# Designing a nanobody against HslJ

The surface this nanobody covers on HslJ, a heat-shock protein from Algimonas, is a stretch of strands bordered by loops, where hydrophobic side chains lie among polar and charged ones. All structures and binding outcomes here are computed predictions, and none comes from an assay.

The target sequence, possibly one domain of the protein: MIGRVVGSLVLMVALGACQKAISHAANRPLATLAGTEWGPIQGGVDQFVAFKSEGEVVGSGGCNNFFGSFTQNGRLITFGPLASTKKACPPPIMDAERDFLQLLEQVRAVDATFKELTLYGEDNQVLTTLRRRDWD

The starting nanobody: QVKLEESGGGLVQAGRSLRLSCAASEHIDSIDLMGWFRQAPGKERESVAVIDRDGIGTSYADSVKGRFTISRDNAKKTLYLQMNSLKPEDTAVYYCAAVDVAAGFEVSWGQGTQVTVSS

Co-folded model of the target and the binder:
Amino acid sequence: MIGRVVGSLVLMVALGACQKAISHAANRPLATLAGTEWGPIQGGVDQFVAFKSEGEVVGSGGCNNFFGSFTQNGRLITFGPLASTKKACPPPIMDAERDFLQLLEQVRAVDATFKELTLYGEDNQVLTTLRRRDWD
Amino acid sequence: QVKLEESGGGLVQAGRSLRLSCAASEHIDSIDLMGWFRQAPGKERESVAVIDRDGIGTSYADSVKGRFTISRDNAKKTLYLQMNSLKPEDTAVYYCAAVDVAAGFEVSWGQGTQVTVSS
Repeated sequence: MIGRVVGSLVLMVALGACQKAISHAANRPLATLAGTEWGPIQGGVDQFVAFKSEGEVVGSGGCNNFFGSFTQNGRLITFGPLASTKKACPPPIMDAERDFLQLLEQVRAVDATFKELTLYGEDNQVLTTLRRRDWD
Repeated sequence: QVKLEESGGGLVQAGRSLRLSCAASEHIDSIDLMGWFRQAPGKERESVAVIDRDGIGTSYADSVKGRFTISRDNAKKTLYLQMNSLKPEDTAVYYCAAVDVAAGFEVSWGQGTQVTVSS
């Protein structure tokens, strides 16, 4: 769904979140991913993805920790196979974890500011927007 | 930061087995995730197998399921990879990795051990 605009226009311009904002966001410097970690803006499950300097990616899907690799060429990014542990948690947490890890597999591009990371799929669809969490 | 050293690689015929070991410089019972990764010439480093702190939760790449077994012995500070039914496509440098959650999810890597599978 292409978001309209009213009330969120200023936020979208600041964050670079929609189709026209993607063109706007392309004019801003892309923040370096290595050394950063990102999690959902709103969520009842403690999820995050952290990018490491040697092309590693680590994080939590909410129940299980995961580890793997990523490659990046400018705004284009692909995650390699992600491996996770297989602890059992209550079904809502397991569902959220599955969705998060599946979302990461779909990622093909990013746009990052100092505060937000927008993940895009194959057709430039917005998959999600994550908040930076490594400054605390 | 834990230091890791792999061993057990070598040249082996297809269909045979090897066991890789990864010795850690310090206790690993607090290390949340350890794993084996591999990098074939001209390819990106990829995950092969991962194991949690307890040794119960494991995950494998589809290409190695049923052939490879990851295990860890925390008392010996060692991670293992038993590789059975080896294929030429398993040829790669194999790396041991550890994720220290208490140290801010820092990843430590070994220097790697070469596995070459000849047909």

Numbering runs sequentially along each chain and follows no antibody scheme. Of the binder's variable loops, CDR1 meets target N65 and F66, CDR2 meets target A83 and T85, and CDR3 covers target F48, K52, E56, V58 and F67. The binder's framework also takes part. Each variant is compared with the parent sequence, the best design up to that point.

## The three loops on the target surface

F105L, in CDR3, scores about level with the parent sequence, which is retained. Leucine rests against target F48 and V58 as phenylalanine does, and the backbone still hydrogen-bonds to target K52, although binder D32 loses its bond to target N65. An aromatic ring therefore seems dispensable here when another sizeable hydrophobic group replaces it.

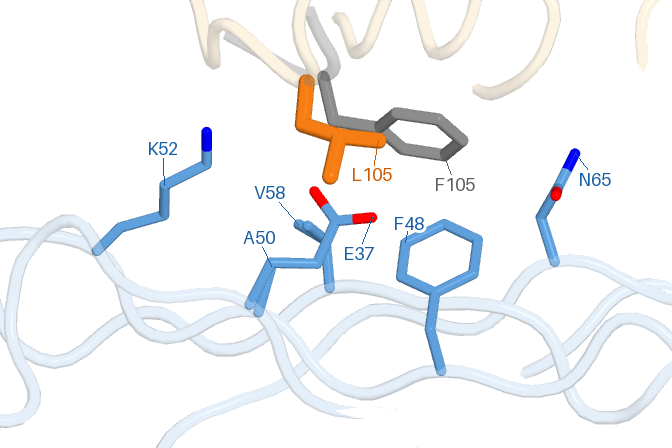
F105L is shown with the old side chain in gray, the new one in orange, and target residues including F48, K52 and V58 in blue. The close-ups each come from a single predicted structure, whose polar contacts are dashed; only those that persist from model to model count as bonds in the text.

L33D, I51V and T58K together score far below the parent sequence and are dropped. In the parent, binder L33 lies against target N65 and F66, binder I51 has no lasting contact, and binder T58 grazes target K86. The variant cannot be placed reliably on the target. Burying a charged aspartate where leucine sat is a plausible cost, but that edit is not tested alone.

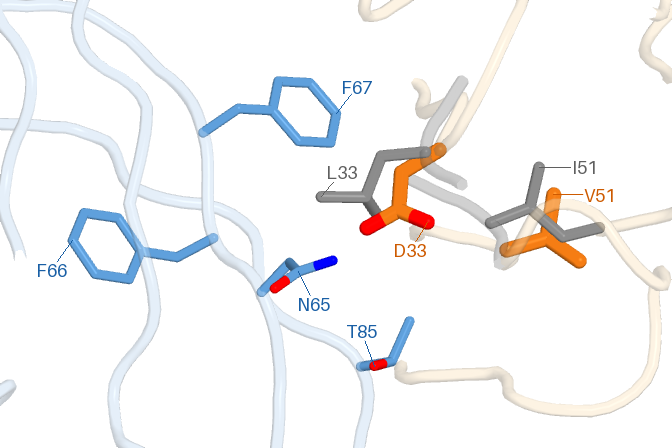
L33D and I51V are shown with target N65, F66, F67 and T85.

The combination of D32E, D52T and T58A is predicted to improve binding and becomes the parent sequence. In CDR1, the longer glutamate keeps the hydrogen bond to target N65 and also reaches target T85. In CDR2, T52 only brushes target S84 and T85, where aspartate rested against T85, and A58 has no steady partner. Elsewhere, binder R45 gains a salt bridge with target E54, binder F37 meets target E56, and binder V50 meets target F67. The benefit may come from this broader resettling of the interface.

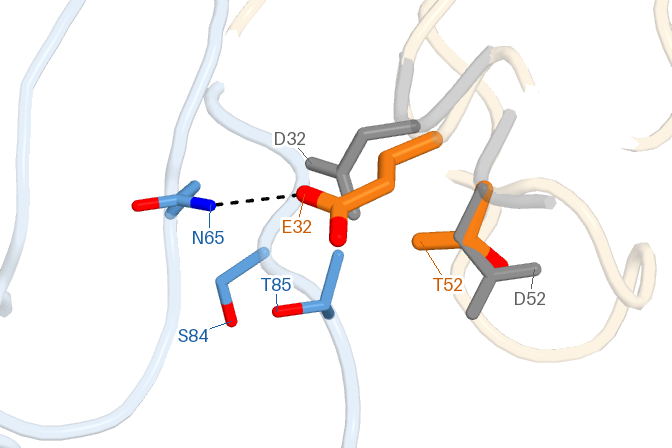
D32E and D52T are shown near target N65, S84 and T85, with the old binder laid onto the new pose.

## Around target F67 and the neighbouring strands

With S30G, L33F and V107I, predicted binding is weaker, so the parent sequence stays. Binder position 30 has no stable contact either way, while F33 adds target S84 to the patch that leucine covered. In CDR3, I107 stays beside target E56 but trades target F67 for K52. Also lost are the hydrogen bond from binder E32, the salt bridge from binder R45, and the contact of binder A97 with target F67. This variant alone cannot show which edit is responsible.

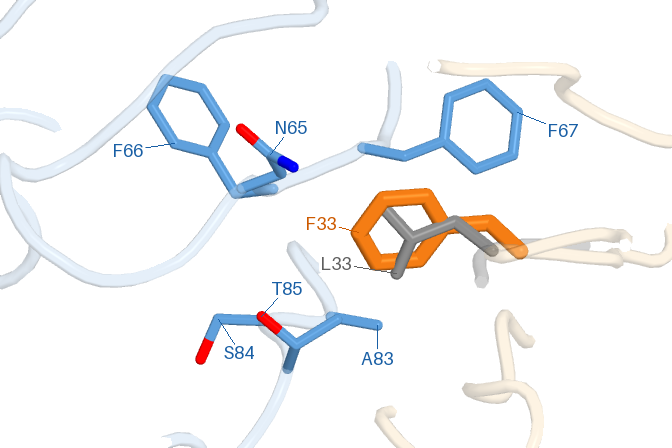
L33F is shown among target N65, F66, F67, A83, S84 and T85.

E32I, G35L and V50D are predicted to impair binding severely and are discarded. No dependable model of the complex emerges, leaving only the old contacts as a guide. Isoleucine cannot make the side-chain hydrogen bond of binder E32 to target N65, and leucine adds bulk where binder G35 skims target F67. Aspartate puts a charge where binder V50 sits among hydrophobic target F67, L82 and A83. Any of these could hurt.

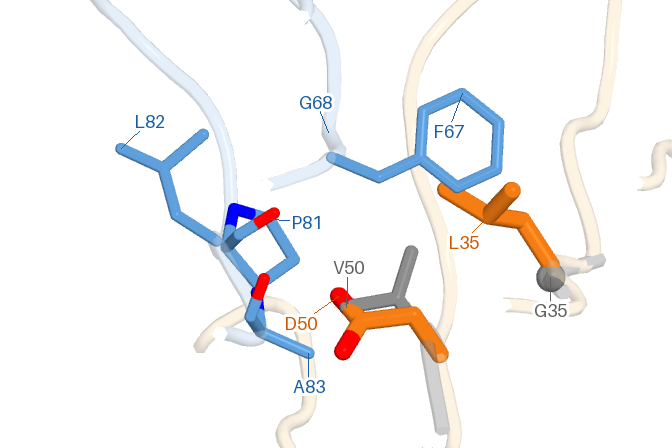
V50D and G35L are laid onto the earlier pose, near target F67, G68, L82 and A83.

The single edit F105T scores below the parent sequence and is not kept. Threonine still touches target F48 and V58, and it adds a hydrogen bond to target K52 alongside the backbone one. However, it no longer reaches target G59 or N65, and binder E32 loses its bond to target N65. Since leucine was tolerated earlier, hydrophobic bulk appears to be worth more here than an extra polar contact.

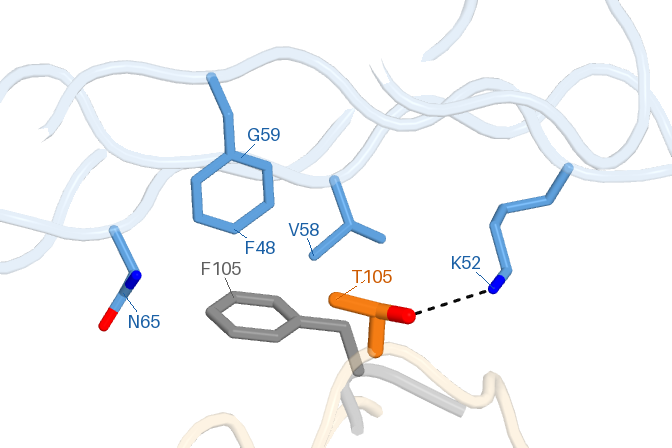
F105T is shown with target F48, K52, V58, G59 and N65.

Pairing L33F with V107T makes predicted binding stronger, and both edits are carried forward. The binder's new ring spans target N65, F66, F67, A83, S84 and T85. Threonine is close to valine in shape, but its hydroxyl allows a hydrogen bond to target E56, while the contact with target F67 goes. The gain comes even though binder E32 loses its bond to target N65, binder A97 leaves target F67, and binder V99 leaves target V58. L33F also appeared in a lower-scoring variant, so its companions evidently matter.

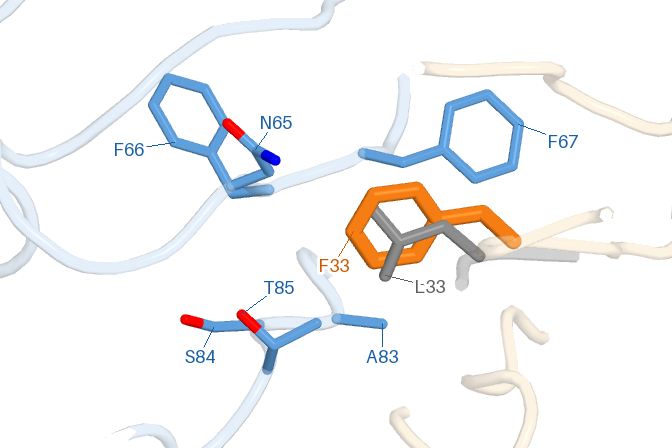
L33F is shown against target residues N65 to F67 and A83 to T85.

T107I on its own scores far below the parent sequence, so threonine remains. Isoleucine touches target K52 and E56 but offers no hydrogen bond to the carboxylate. Binder W109 gains one to target E56, yet the binder loses the R45 salt bridge, the bond from S47 to target S69, and the bond from the F105 backbone to target K52. This isolates binder position 107 and suggests that its charged surroundings suit a small hydrogen-bond donor better than a larger hydrophobic group.

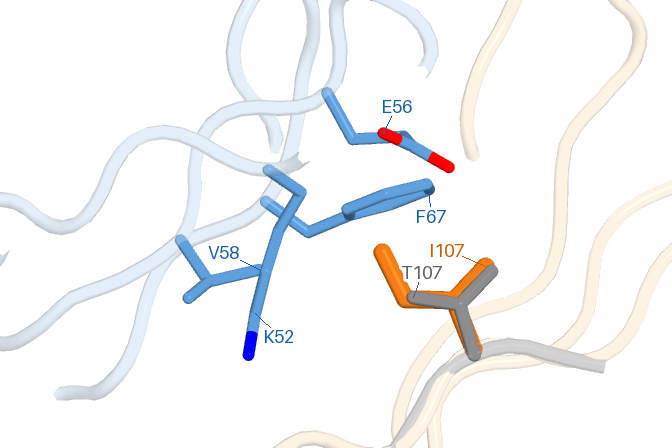
T107I is shown beside target K52, E56, V58 and F67.

## CDR1, CDR2 and the target loop around A83

Predicted binding is much weaker with F33Y and V50D, and neither is adopted. The variant has no trustworthy placement on the target. In the parent sequence, both binder residues lie against target F67 and A83, so the edits would bring a hydroxyl and a charge into a largely nonpolar area. Both variants containing V50D fare very poorly, which fits a penalty for stripping water from aspartate without proving it.

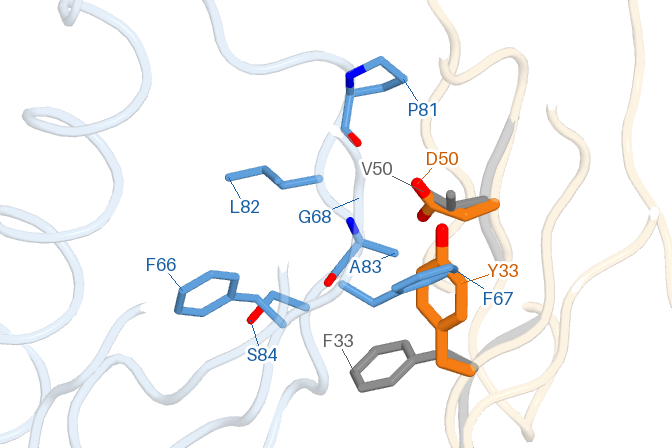
F33Y and V50D are laid onto the earlier pose, near target F66, F67, L82 and A83.

G57P, in CDR2, scores above the parent sequence and is carried forward. Glycine only grazes target A83, and proline makes no steady contact, so the effect looks indirect. Binder T52 now settles against target T85, and binder A58 and S59 against target A83. In exchange, binder S47 and A61 leave target P81, and binder S59 loses its hydrogen bond to the backbone of target L82. Proline restricts the backbone and may hold the loop in a shape that suits this edge of the site.

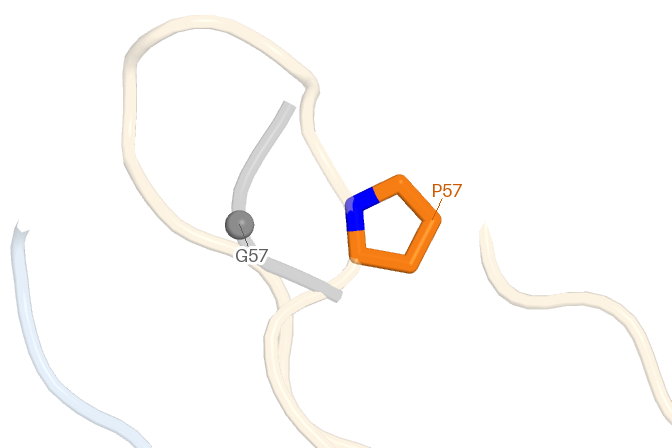
G57P is shown with the old binder laid onto the new pose and no target residue near enough to draw.

Together, F33Y, A58K and F105L are predicted to impair binding greatly, leaving the parent sequence in place. The bound arrangement is too uncertain to give new contacts. Tyrosine adds a hydroxyl to the binder ring lying between target F66 and S84, and lysine puts a long, charged chain beside target A83. F105L was neutral in the starting design, so suspicion leans toward the other two edits, though the background has since changed.

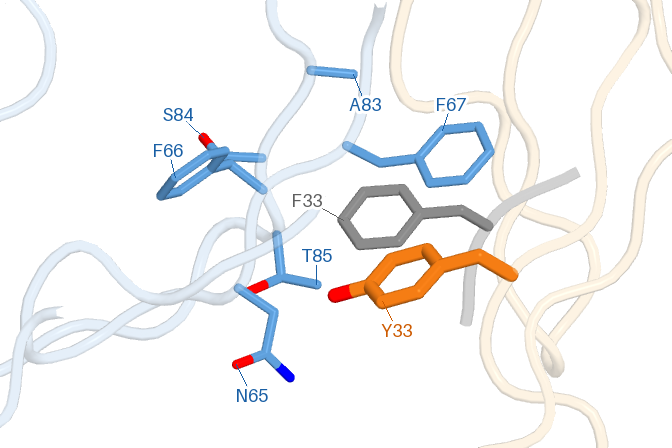
F33Y is shown with target N65, F66, F67, A83, S84 and T85.

The variant with V50I, A58P and F105L scores below the parent sequence and is set aside. Binder I50 keeps valine's contacts with target F67 and A83, whereas binder P58 loses touch with A83. Binder L105 holds target F48 and V58 but gives up target G59, N65 and the backbone bond to K52. Binder I56 gains target T85 and K86, and binder S59 regains its bond to target L82, while binder E44 and T52 part from target T71 and T85, respectively. These mixed changes point to no single cause.

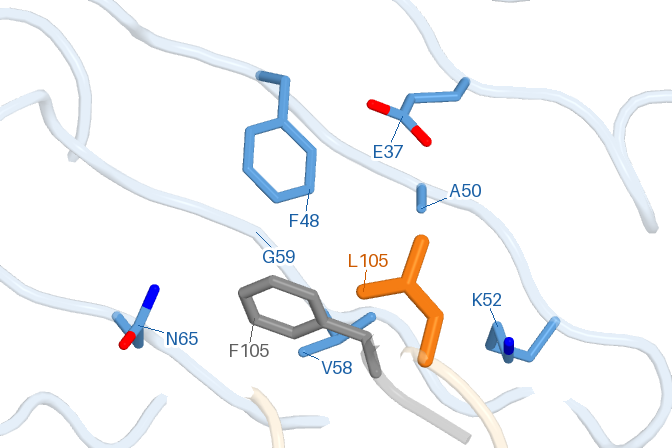
F105L is shown with target residues including F48, K52, V58, G59 and N65.

## Between target N65, F67 and A83

F33L, A97T and V101P make predicted binding far weaker and are not retained. Binder L33 keeps target F66, F67 and T85 but covers neither target N65 nor A83 and S84. In CDR3, T97 makes fuller contact with target F67 than alanine did, and P101 stays against target N65. Binder E32 recovers its bond to target N65, while binder T52 leaves target T85. Reduced coverage by leucine or loop strain from proline could contribute, but the contacts do not clearly explain so large a drop.

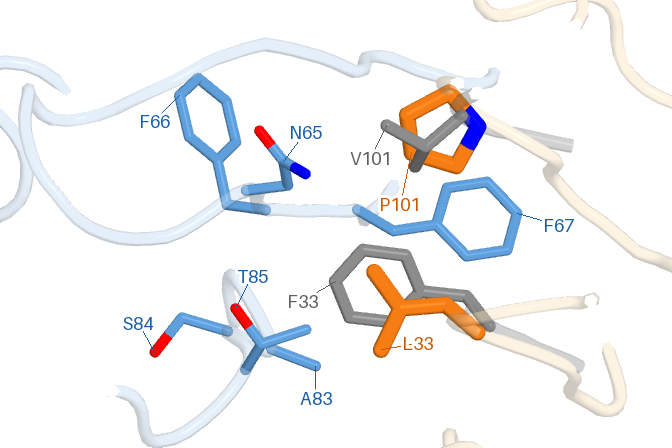
F33L and V101P are shown near target N65, F66, F67 and T85.

F33D with S59D scores far below the parent sequence, which again stands. The modelling settles on no reliable binding position. In the parent, binder F33 bridges the target's strand and loop, and binder S59 rests on target A83. The edits remove the ring and bring carboxylates to a patch where neither residue had a positively charged partner, a likely mismatch that echoes the earlier variant containing L33D.

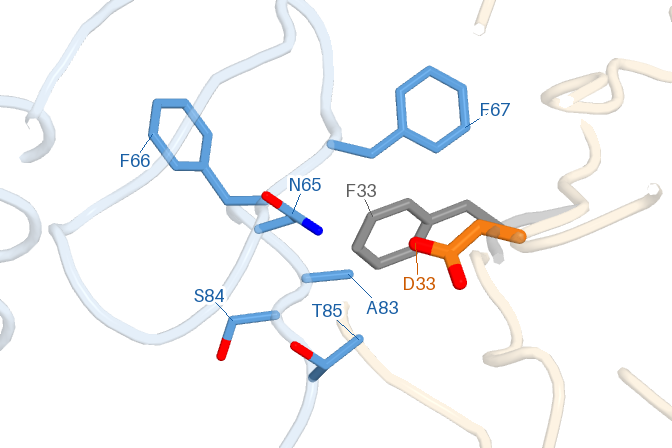
F33D is laid onto the earlier pose, among target N65, F66, F67, A83, S84 and T85.

S59M, V99F and V101Q are predicted to impair binding sharply and are rejected. The original binder residues touch target A83, F67 and N65, respectively, and every replacement is larger. Crowding is a reasonable guess, particularly for a new ring against target F67, but the variant's placement is too uncertain to confirm it.

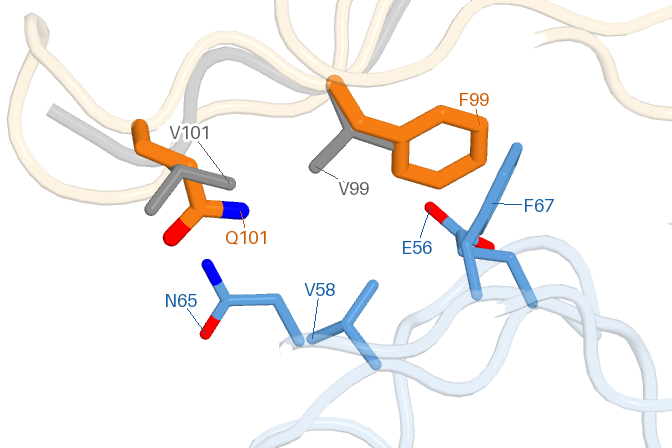
V99F and V101Q are laid onto the earlier pose, with target E56, V58, N65 and F67.

With V50P, A58I and V99L, predicted binding is much weaker, and the parent sequence is kept. Binder P50 shifts from target F67 toward P81 and L82, binder I58 adds target L82, and binder L99 adds target V58. Meanwhile, binder T52, S59 and F105 lose target T85, A83 and G59, respectively. Proline may distort the backbone leading into CDR2, or the larger side chains may displace their neighbours. New contacts at edited positions need not mean a better interface overall.

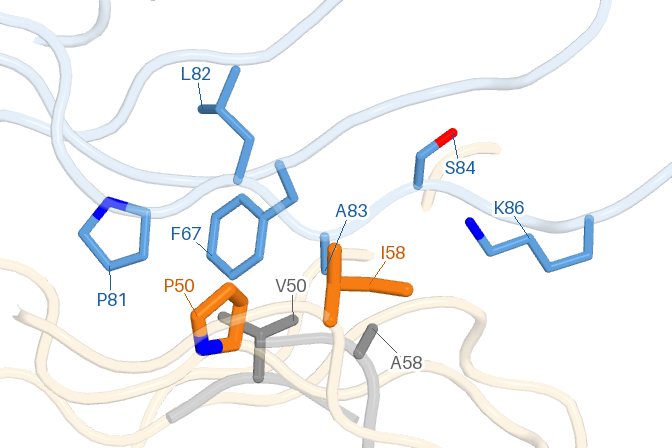
V50P and A58I are shown with target residues including F67, P81, L82 and A83.

## The whole interface

The best design overall carries D32E, L33F, D52T, G57P, T58A and V107T. It scores far above the starting nanobody, and its interface is modelled with confidence.

Its sequence: QVKLEESGGGLVQAGRSLRLSCAASEHIDSIEFMGWFRQAPGKERESVAVITRDGIPASYADSVKGRFTISRDNAKKTLYLQMNSLKPEDTAVYYCAAVDVAAGFETSWGQGTQVTVSS

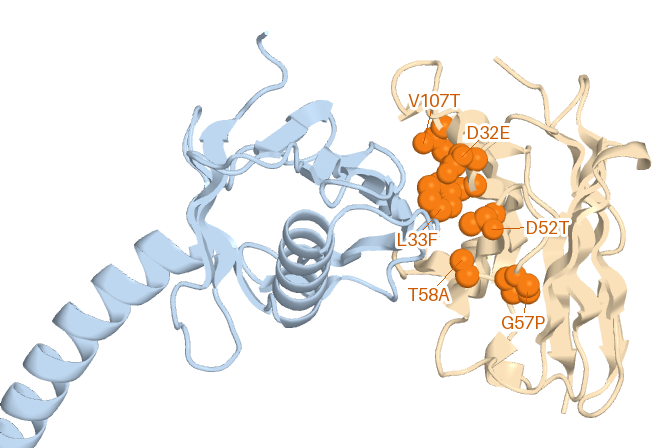
The final complex is shown with the target in pale blue, the binder in pale orange, and side chains that differ from the start as orange spheres.

The predictions favor a hydrophobic centre, with binder F33, F37, V50 and V99 gathered around target F67. Phenylalanine at binder position 33 reaches across to the target's loop, although its benefit is never isolated. Binder position 105 appears to need a sizeable hydrophobic side chain over target F48 and V58.

Around that centre, the predictions favor matched polar contacts. The clearest is threonine at binder position 107, hydrogen-bonded to target E56. In the framework, binder R45 pairs with target E54 and binder S47 bonds to target S69. In CDR2, proline is favored at position 57, with small residues at 52, 58 and 59 lying against target T85 and A83.

Single edits argue against isoleucine at binder position 107 and threonine at 105. Less certainly, because the edits came in groups, the predictions also disfavor aspartate at binder positions 33 and 50, tyrosine at 33, lysine at 58, and side chains larger than valine at 99.